# Fitting a helical minibinder to carbon monoxide dehydrogenase subunit G

How can two helices cover a surface where greasy side chains lie among polar backbone groups? Burying the former is favorable, while burying the latter carries a cost unless they find hydrogen-bond partners. That is the problem at this site on carbon monoxide dehydrogenase subunit G from Actinomycetes.

Target sequence: MPTDRFSETVLLAAPPATLYAHLLDPHSYIGLSPLVVAVRDIRHAAGTTTYVAVERFRLGPLHWDNRIRVTLTAEIPDVRLISHVVSPGAVRLTATVDLAATPDGATSLTEAIEVSSPSLLRGFVVKQTSSVQRSRLAELARRFNR

Starting binder, 80 residues: GEELSEEEEEAEDERKLAELEPLYRAFLAFFRRFLEHVRNNDDEEDAEEFAEVYELLLNIHEAFQERFREFEERKIARRQ

A model of the two together, with the target as the first chain:
């Protein structure tokens, strides 16, 4: 299966601990990731949170839902969060979020995505993944840079 | 929707159907290409990948059929 990589950085007017706590809460992703309409089956263990997200895809008047399994790992408190996503169609995604405090009390957030997909789905997956990443980071800026 | 007149609802449904039909034809063409790809590939390590893709395509196909059925049911209801 082909693998594709994307990385984006955004400056956010909030301390790393605030952003980290926000991104560890599965409910925060509703409205943050524009496809996610619901989260379910939230389970917590030491350093790990798992949940199911319902993603709603739209193509004009057509929509369909995918259920994805997400594992959030608090890899380095307030510094690094890792998300592992298992999606329908043999799509597998890892997102690594790194938070770095800036001298003025803001945070530089970098999200690095690695996504593996079947060759026949790759064009769609690459387009959706990059678009969703840009939308997610723009929404974080709206929430925190007001 | 319920807030539209019957004439407005019908016109909107016709516009959506006109948009949906070419999407469905493109989807079916993709589905045929996938099935041909599977038929020409006998590698066991790809079988699980193909099964997951197939189940996704069936889910999307059902979404198309449900939307077509929904528009037909609305059309029938308007005539009663």
């Amino acid at each position: 299966m082909p693998t594709d990589r994307f990385s984006e950085t955004v400056l956010l007017a909030a301390p790393p601990a605030t952003l980290y706590a926000h991104l560890l809460d599965p409910h925060s992703y509703i409205g943050l990731s524009p496809l996610v309409v619901a989260v379910r089956d939230i389970r917590h263990a030491a350093g790990t949170t798992t949940y199911v997200a319902v993603e709603r895809f739209r193509l004009g008047p057509l929509h369909w839902d995918n259920r994805i399994r997400v594992t959030l790992t608090a890899e380095i408190p307030d510094v690094r969060l890792i998300s592992h996503v298992v999606s329908p169609g043999a799509v597998r995604l890892t997102a690594t979020v790194d938070l770095a405090a800036t001298p003025d009390g803001a945070t530089s957030l970098t999200e690095a995505i690695e996504v593996s997909s079947p060759s026949l789905l790759r064009g769609f997956v690459v387009k959706q993944t990059s678009s969703v990443q840009r939308s997610r980071l723009a929404e974080l800026a709206r929430r925190f840079n007001r | 929707g319920e807030e539209l007149s019957e004439e407005e609802e019908e016109a909107e449904d016709e516009r959506k159907l006109a948009e949906l039909e070419p999407l469905y034809r493109a989807f079916l063409a993709f589905f045929r290409r996938f099935l041909e790809h599977v038929r020409n590939n006998d590698d066991e390590e790809d079988a699980e990948e193909f099964a997951e893709v197939y189940e996704l395509l069936l889910n999307i196909h059902e979404a198309f059929q449900e939307r077509f059925r929904e528009f037909e049911e609305r059309k029938i209801a308007r005539r009663q």

The binder's first helix meets the target around P61 and L120, while its second runs past the target's L62–D65 strand and P88–R92 segment. Each design edits the parent sequence, meaning the best binder so far, so edited positions always belong to the binder. All structures and effects here come from computation, with none measured in the laboratory.

## Design 1

The edits are K16R, E19K, E49Q and I60V. K16 and E19 rest against target P61, E49 against target M1 and P118, and I60 against target W64. The predicted effect is strongly negative. All these contacts survive, and Q49 adds target A90, so the contacts do not explain the loss.

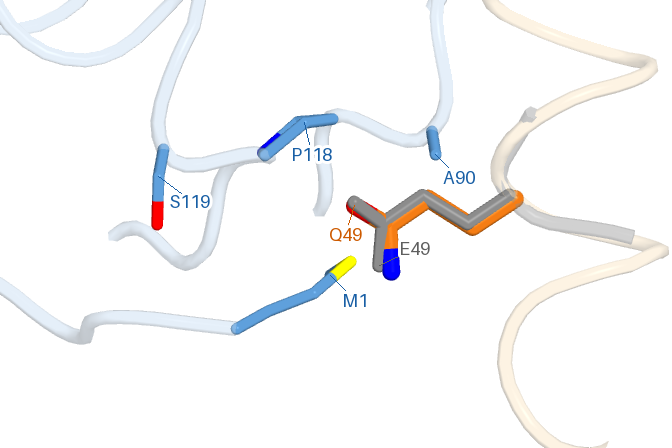
E49Q near target M1, A90 and P118, with the old side chain gray, the new one orange and target residues blue. Only one of the repeated predictions is pictured each time, with dashes for its possible hydrogen bonds; the text counts only contacts that most of the models share.

## Design 2

L20N, E52H and L56V come next. L20 covers target P61 and L62, and L56 covers target P88 and G89. E52 lies against target G89 and A90, hydrogen-bonds to the A90 backbone and forms a salt bridge with target R92. The predicted effect is sharply negative, and the binder cannot be placed reliably. Lost nonpolar surface and a lost charge pair could both contribute.

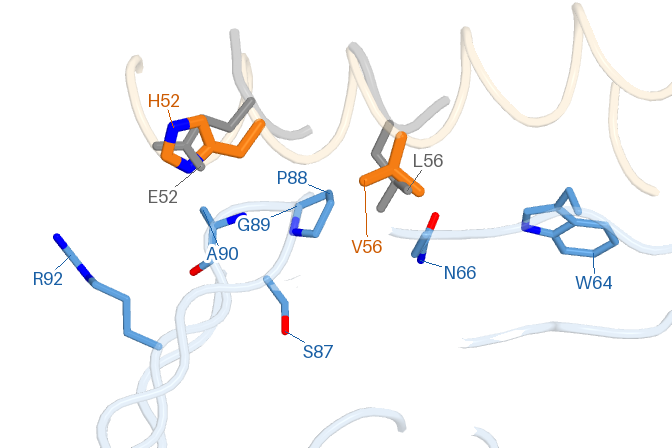
E52H and L56V beside target P88, G89, A90 and R92.

## Design 3

Here E52Q neutralizes the partner of target R92, A63L enlarges a residue that grazes target L62–W64, and F64W replaces the ring on target L62. Together they have a strongly negative predicted effect. No dependable complex emerges, perhaps because glutamine cannot form a salt bridge or because the larger residues crowd the strand.

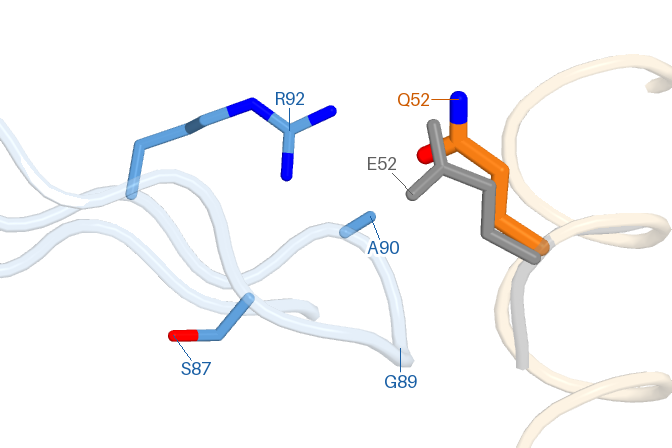
E52Q, overlaid on the parent's pose, near target G89, A90 and R92.

## Design 4

This design combines K16D, L56F, Q65L and E66R. K16 touches target P61 and L56 touches target P88 and G89, while Q65 and E66 lack steady partners. The predicted effect is positive, and all four edits enter the parent sequence.

F56 keeps leucine's contacts and also reaches target L121 and F124, while binder V53 gains target L121. D16 stays on target P61, R66 brushes target H63, and L65 makes no lasting contact. A ring spanning two neighboring nonpolar patches is the likeliest explanation, although L56F is not tested alone.

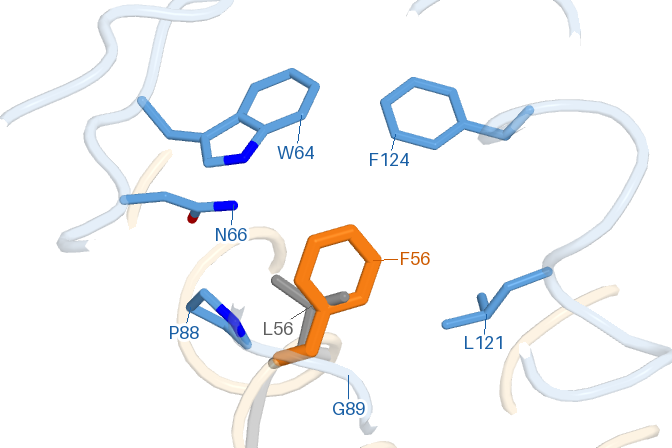
L56F among target P88, G89, L121 and F124.

## Design 5

E19A, F34L and F64W alter residues that touch target P61, L120 and L62, respectively. The result is a large negative predicted effect, with the binding arrangement uncertain. F64W recurs from design 3, suggesting that tryptophan fits poorly, though trimming the other two side chains may also matter.

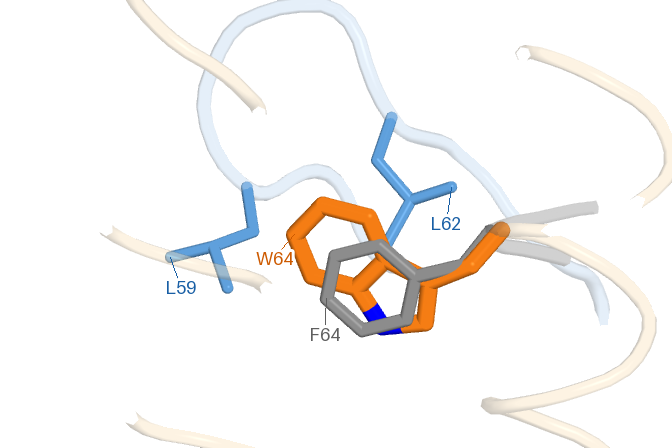
F64W beside target L59 and L62.

## Design 6

The edits are E19D, L20G, F64Y and R67F. Between them, E19, L20 and F64 cover target P61 and L62, while R67 hydrogen-bonds to the P61 backbone. Their predicted effect is heavily negative, leaving no trustworthy placement. Glycine removes a whole side chain and phenylalanine cannot supply arginine's hydrogen bond, so this end of the interface plausibly loses support.

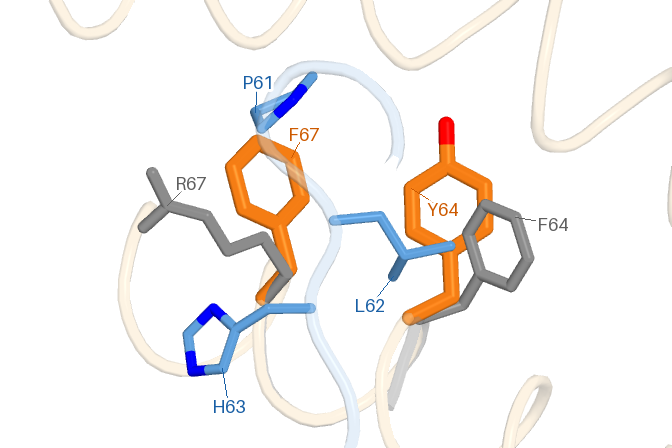
R67F and F64Y near target P61, L62 and H63.

## Design 7

E19R, A63Y and F64M change the same region, where E19 meets target P61, A63 skims target L62–W64, and F64 meets target L62. The predicted effect is strongly negative, and new contacts cannot be assigned. Tyrosine may be too bulky so near the strand, and flexible methionine may substitute poorly for a flat ring.

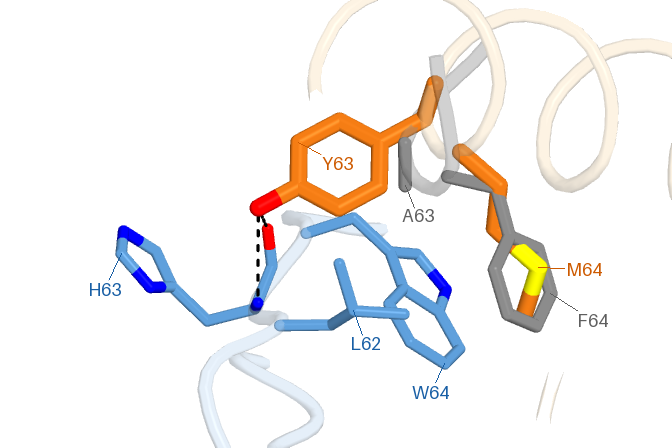
A63Y and F64M alongside target L62, H63 and W64.

## Design 8

E52R reverses the charge facing target R92, while I60V and F64I shrink the residues on target W64 and L62. In prediction, the effect is steeply negative. The binder finds no convincing position, possibly because two arginines repel each other while packing along the strand thins.

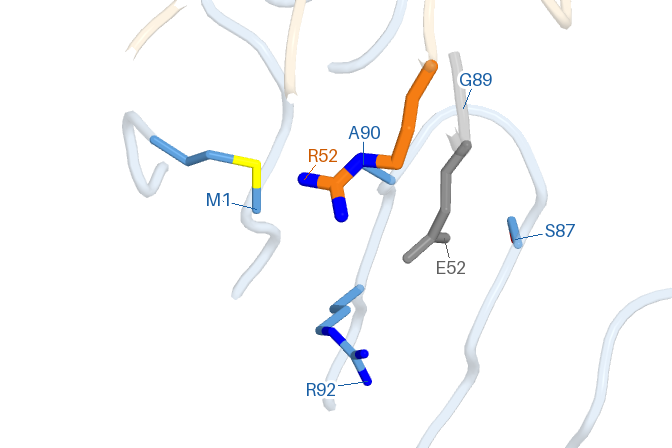
E52R near target G89, A90 and R92.

## Design 9

This design makes R33Y, E52K and R67Y. R33 only brushes target L120, whereas E52 pairs with target R92 and R67 bonds to the target P61 backbone. A strongly negative predicted effect follows, without a reliable bound structure. Two separate polar attachments are probably disrupted at once.

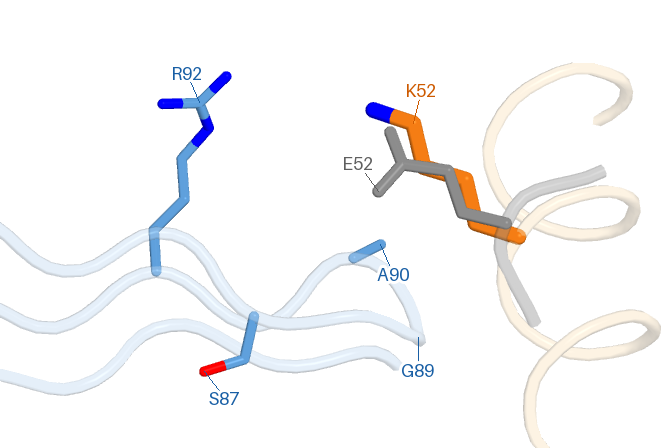
E52K beside target S87, A90 and R92.

## Design 10

E49W, F56W and A63F all add aromatic bulk. E49 touches target M1 and P118, F56 spans target P88, G89, L121 and F124, and A63 grazes the target strand. The predicted effect is very negative, and the complex is poorly defined. The added bulk may keep the second helix from settling against the target.

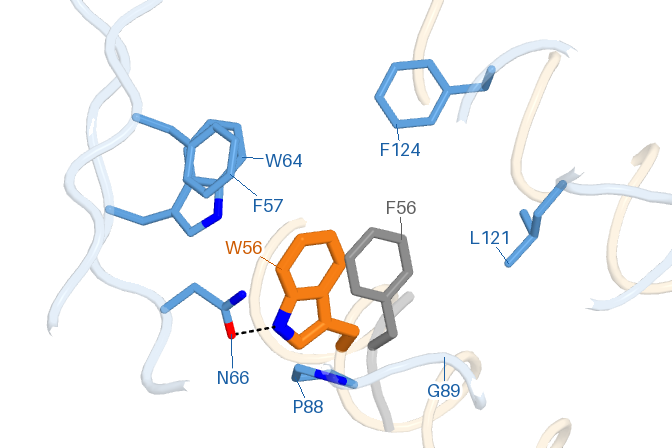
F56W among target W64, P88, L121 and F124.

## Design 11

The edits are E19I, P22I and E44P. Of the old residues, only E19 steadily touches the target, at P61. The predicted effect is positive, making this the new parent sequence.

I19 still meets target P61, I22 and P44 have no steady partners, and binder F56 loses target F124, so the contacts offer no clear explanation. Isoleucine may suit the nonpolar ring of target P61 better than glutamate does. The fold may also benefit, since proline disrupts the middle of a helix but is often comfortable at its start.

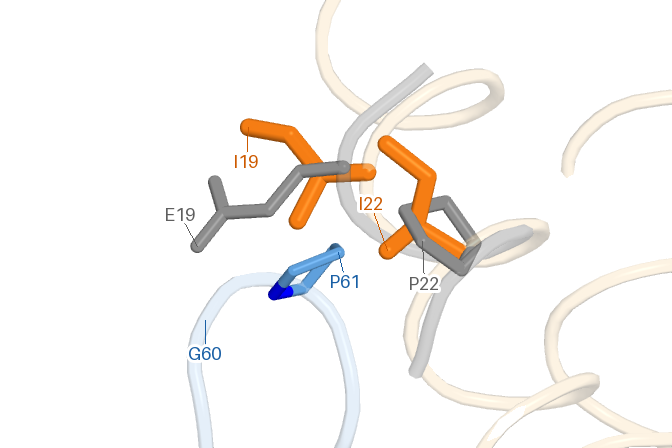
E19I and P22I with target G60 and P61.

## Design 12

S5T, E6P and E9A change residues near the binder's amino terminus that have no steady target contact. The predicted effect is about neutral, so the parent sequence stays. The replacements also remain outside the interface, which probably explains the tolerance.

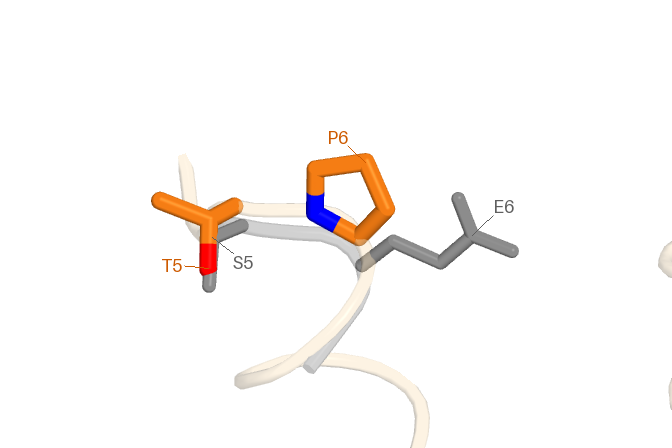
S5T and E6P, with no target residue close enough to draw.

## Design 13

L20R, R33G, E52D and F71M come together. L20 covers target P61 and L62, and E52 engages target G89, A90 and R92. Neither R33 nor F71 has a steady partner in this parent. The predicted effect is strongly negative, with no credible docking. Aspartate keeps the charge but may lack the reach, while arginine brings charge to a nonpolar patch and glycine may loosen the first helix.

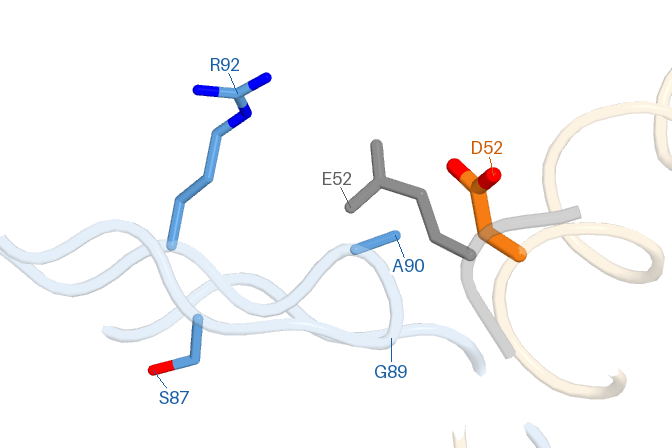
E52D near target G89, A90 and R92.

## Design 14

Here the edits are L20E, F56E, A63G and F71M. L20 lies on target P61 and L62, F56 on target P88, G89 and L121, and A63 now on target W64. F71 has no lasting contact. The set has a large negative predicted effect and leaves the binder's position unresolved. Burying two carboxylates against nonpolar surface is probably costly, because they must shed water.

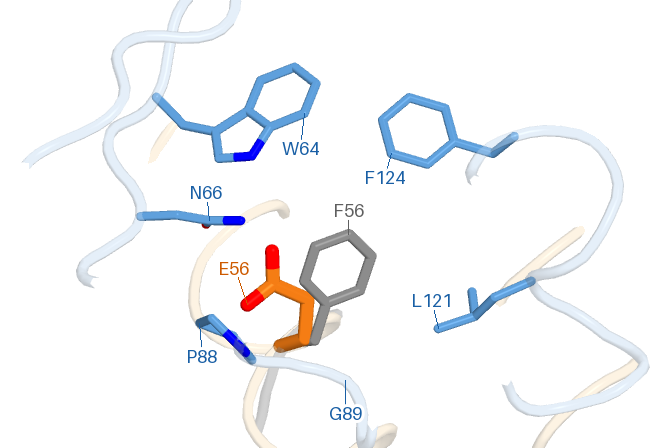
F56E, overlaid on the parent's pose, near target P88, G89 and L121.

## Design 15

F30M, F34I and F71M remove three rings. F30 covers target L120 and L121, F34 shares L120, and F71 lies outside the interface. The predicted effect is sharply negative. I34 retains target L120, but neither methionine holds a steady contact. Lost packing at position 30 is the most visible candidate, though the other edits may contribute.

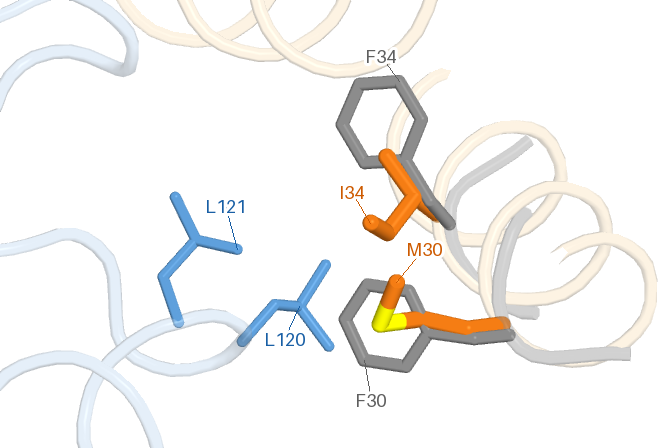
F30M and F34I with target L120 and L121.

## Design 16

This design carries L23F, A63I, R67K and F71W. L23 touches target L59, A63 touches target W64, R67 bonds to the target P61 backbone, and F71 has no steady partner. The predicted effect is strongly negative, and no arrangement is dependable. The larger residues may crowd the target, while lysine may not reproduce arginine's hydrogen-bond geometry.

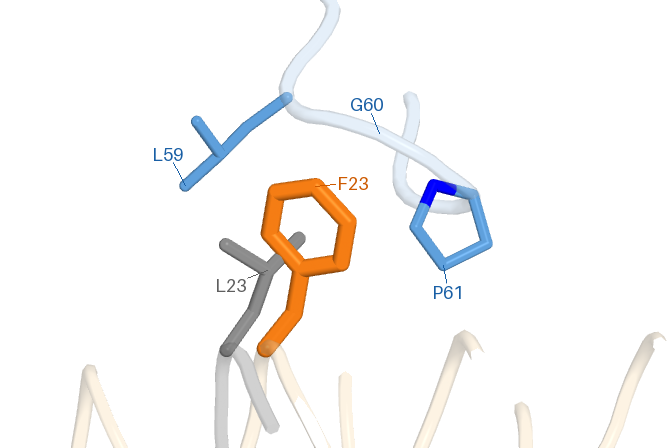
L23F near target L59, G60 and P61.

## Design 17

E6P, E36R and F50H alter positions without lasting target contacts. Their predicted effect is essentially neutral, and they are not kept. None of the new side chains engages the target steadily, so the interface probably changes little.

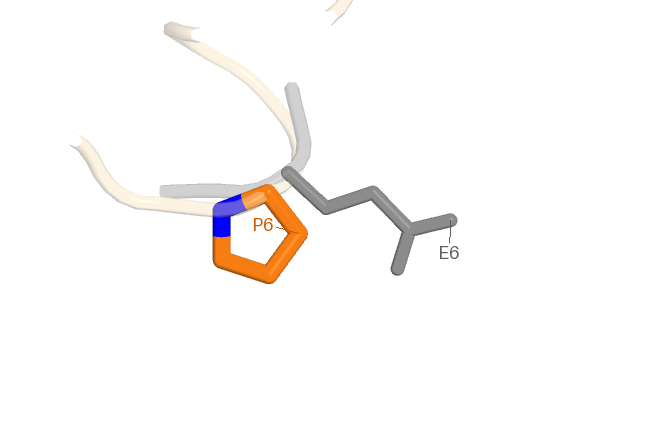
E6P, with no target residue within drawing distance.

## Design 18

E21R, D46H and K75A replace charged residues that lack steady target partners. The predicted effect is roughly neutral, leaving the parent sequence in place. The new residues gain no lasting contacts, suggesting that these positions tolerate changes in charge.

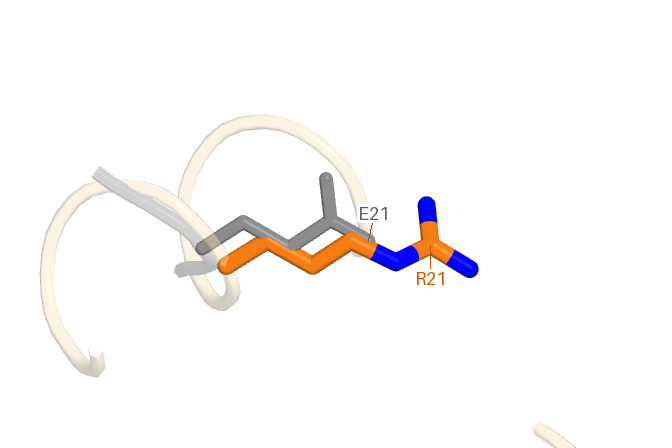
E21R, with no target residue near enough to show.

## The resulting binder

Design 11 is the best overall and is predicted to improve on the start. It carries K16D, L56F, Q65L and E66R from design 4, plus E19I, P22I and E44P, and its interface is modelled with confidence.

Final sequence: GEELSEEEEEAEDERDLAILEILYRAFLAFFRRFLEHVRNNDDPEDAEEFAEVYEFLLNIHEAFLRRFREFEERKIARRQ

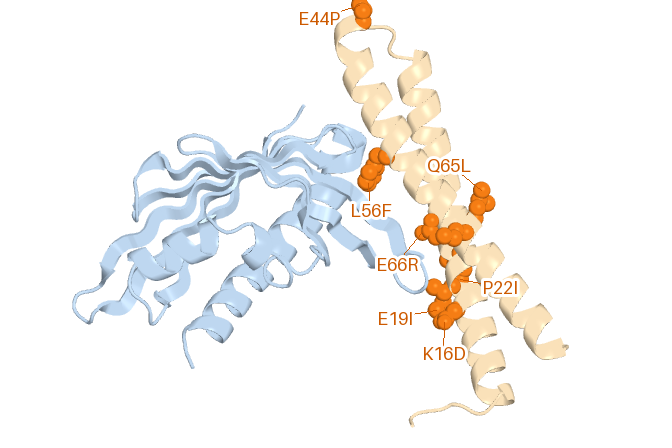
The final complex, with the target pale blue, the binder pale orange and side chains that differ from the start as orange spheres.

## What this target wants from a binder

The predictions favor closely fitted nonpolar side chains in two regions. In one, binder F30, F34, V53 and F56 cover target P118, L120 and L121, with F56 also reaching target P88 and G89. In the other, binder I19, L20, L23, I60 and F64 cover target L59, P61, L62 and W64, alongside a small alanine at binder position 63.

The favored designs also keep three polar attachments: binder E52 to target R92 and the A90 backbone, binder R67 to the target P61 backbone, and binder N59, never edited, to the target D65 backbone.

Because edits always come in groups, single-position preferences remain inferences. Still, every design that replaces binder L20, E52, A63, F64 or R67 fares far worse. The predictions argue against polar or charged residues at positions 20 and 56, tryptophan at 56 or 64, added bulk at 63, and giving up the rings at 30 and 34. They leave more freedom away from the interface, especially near the binder's amino terminus.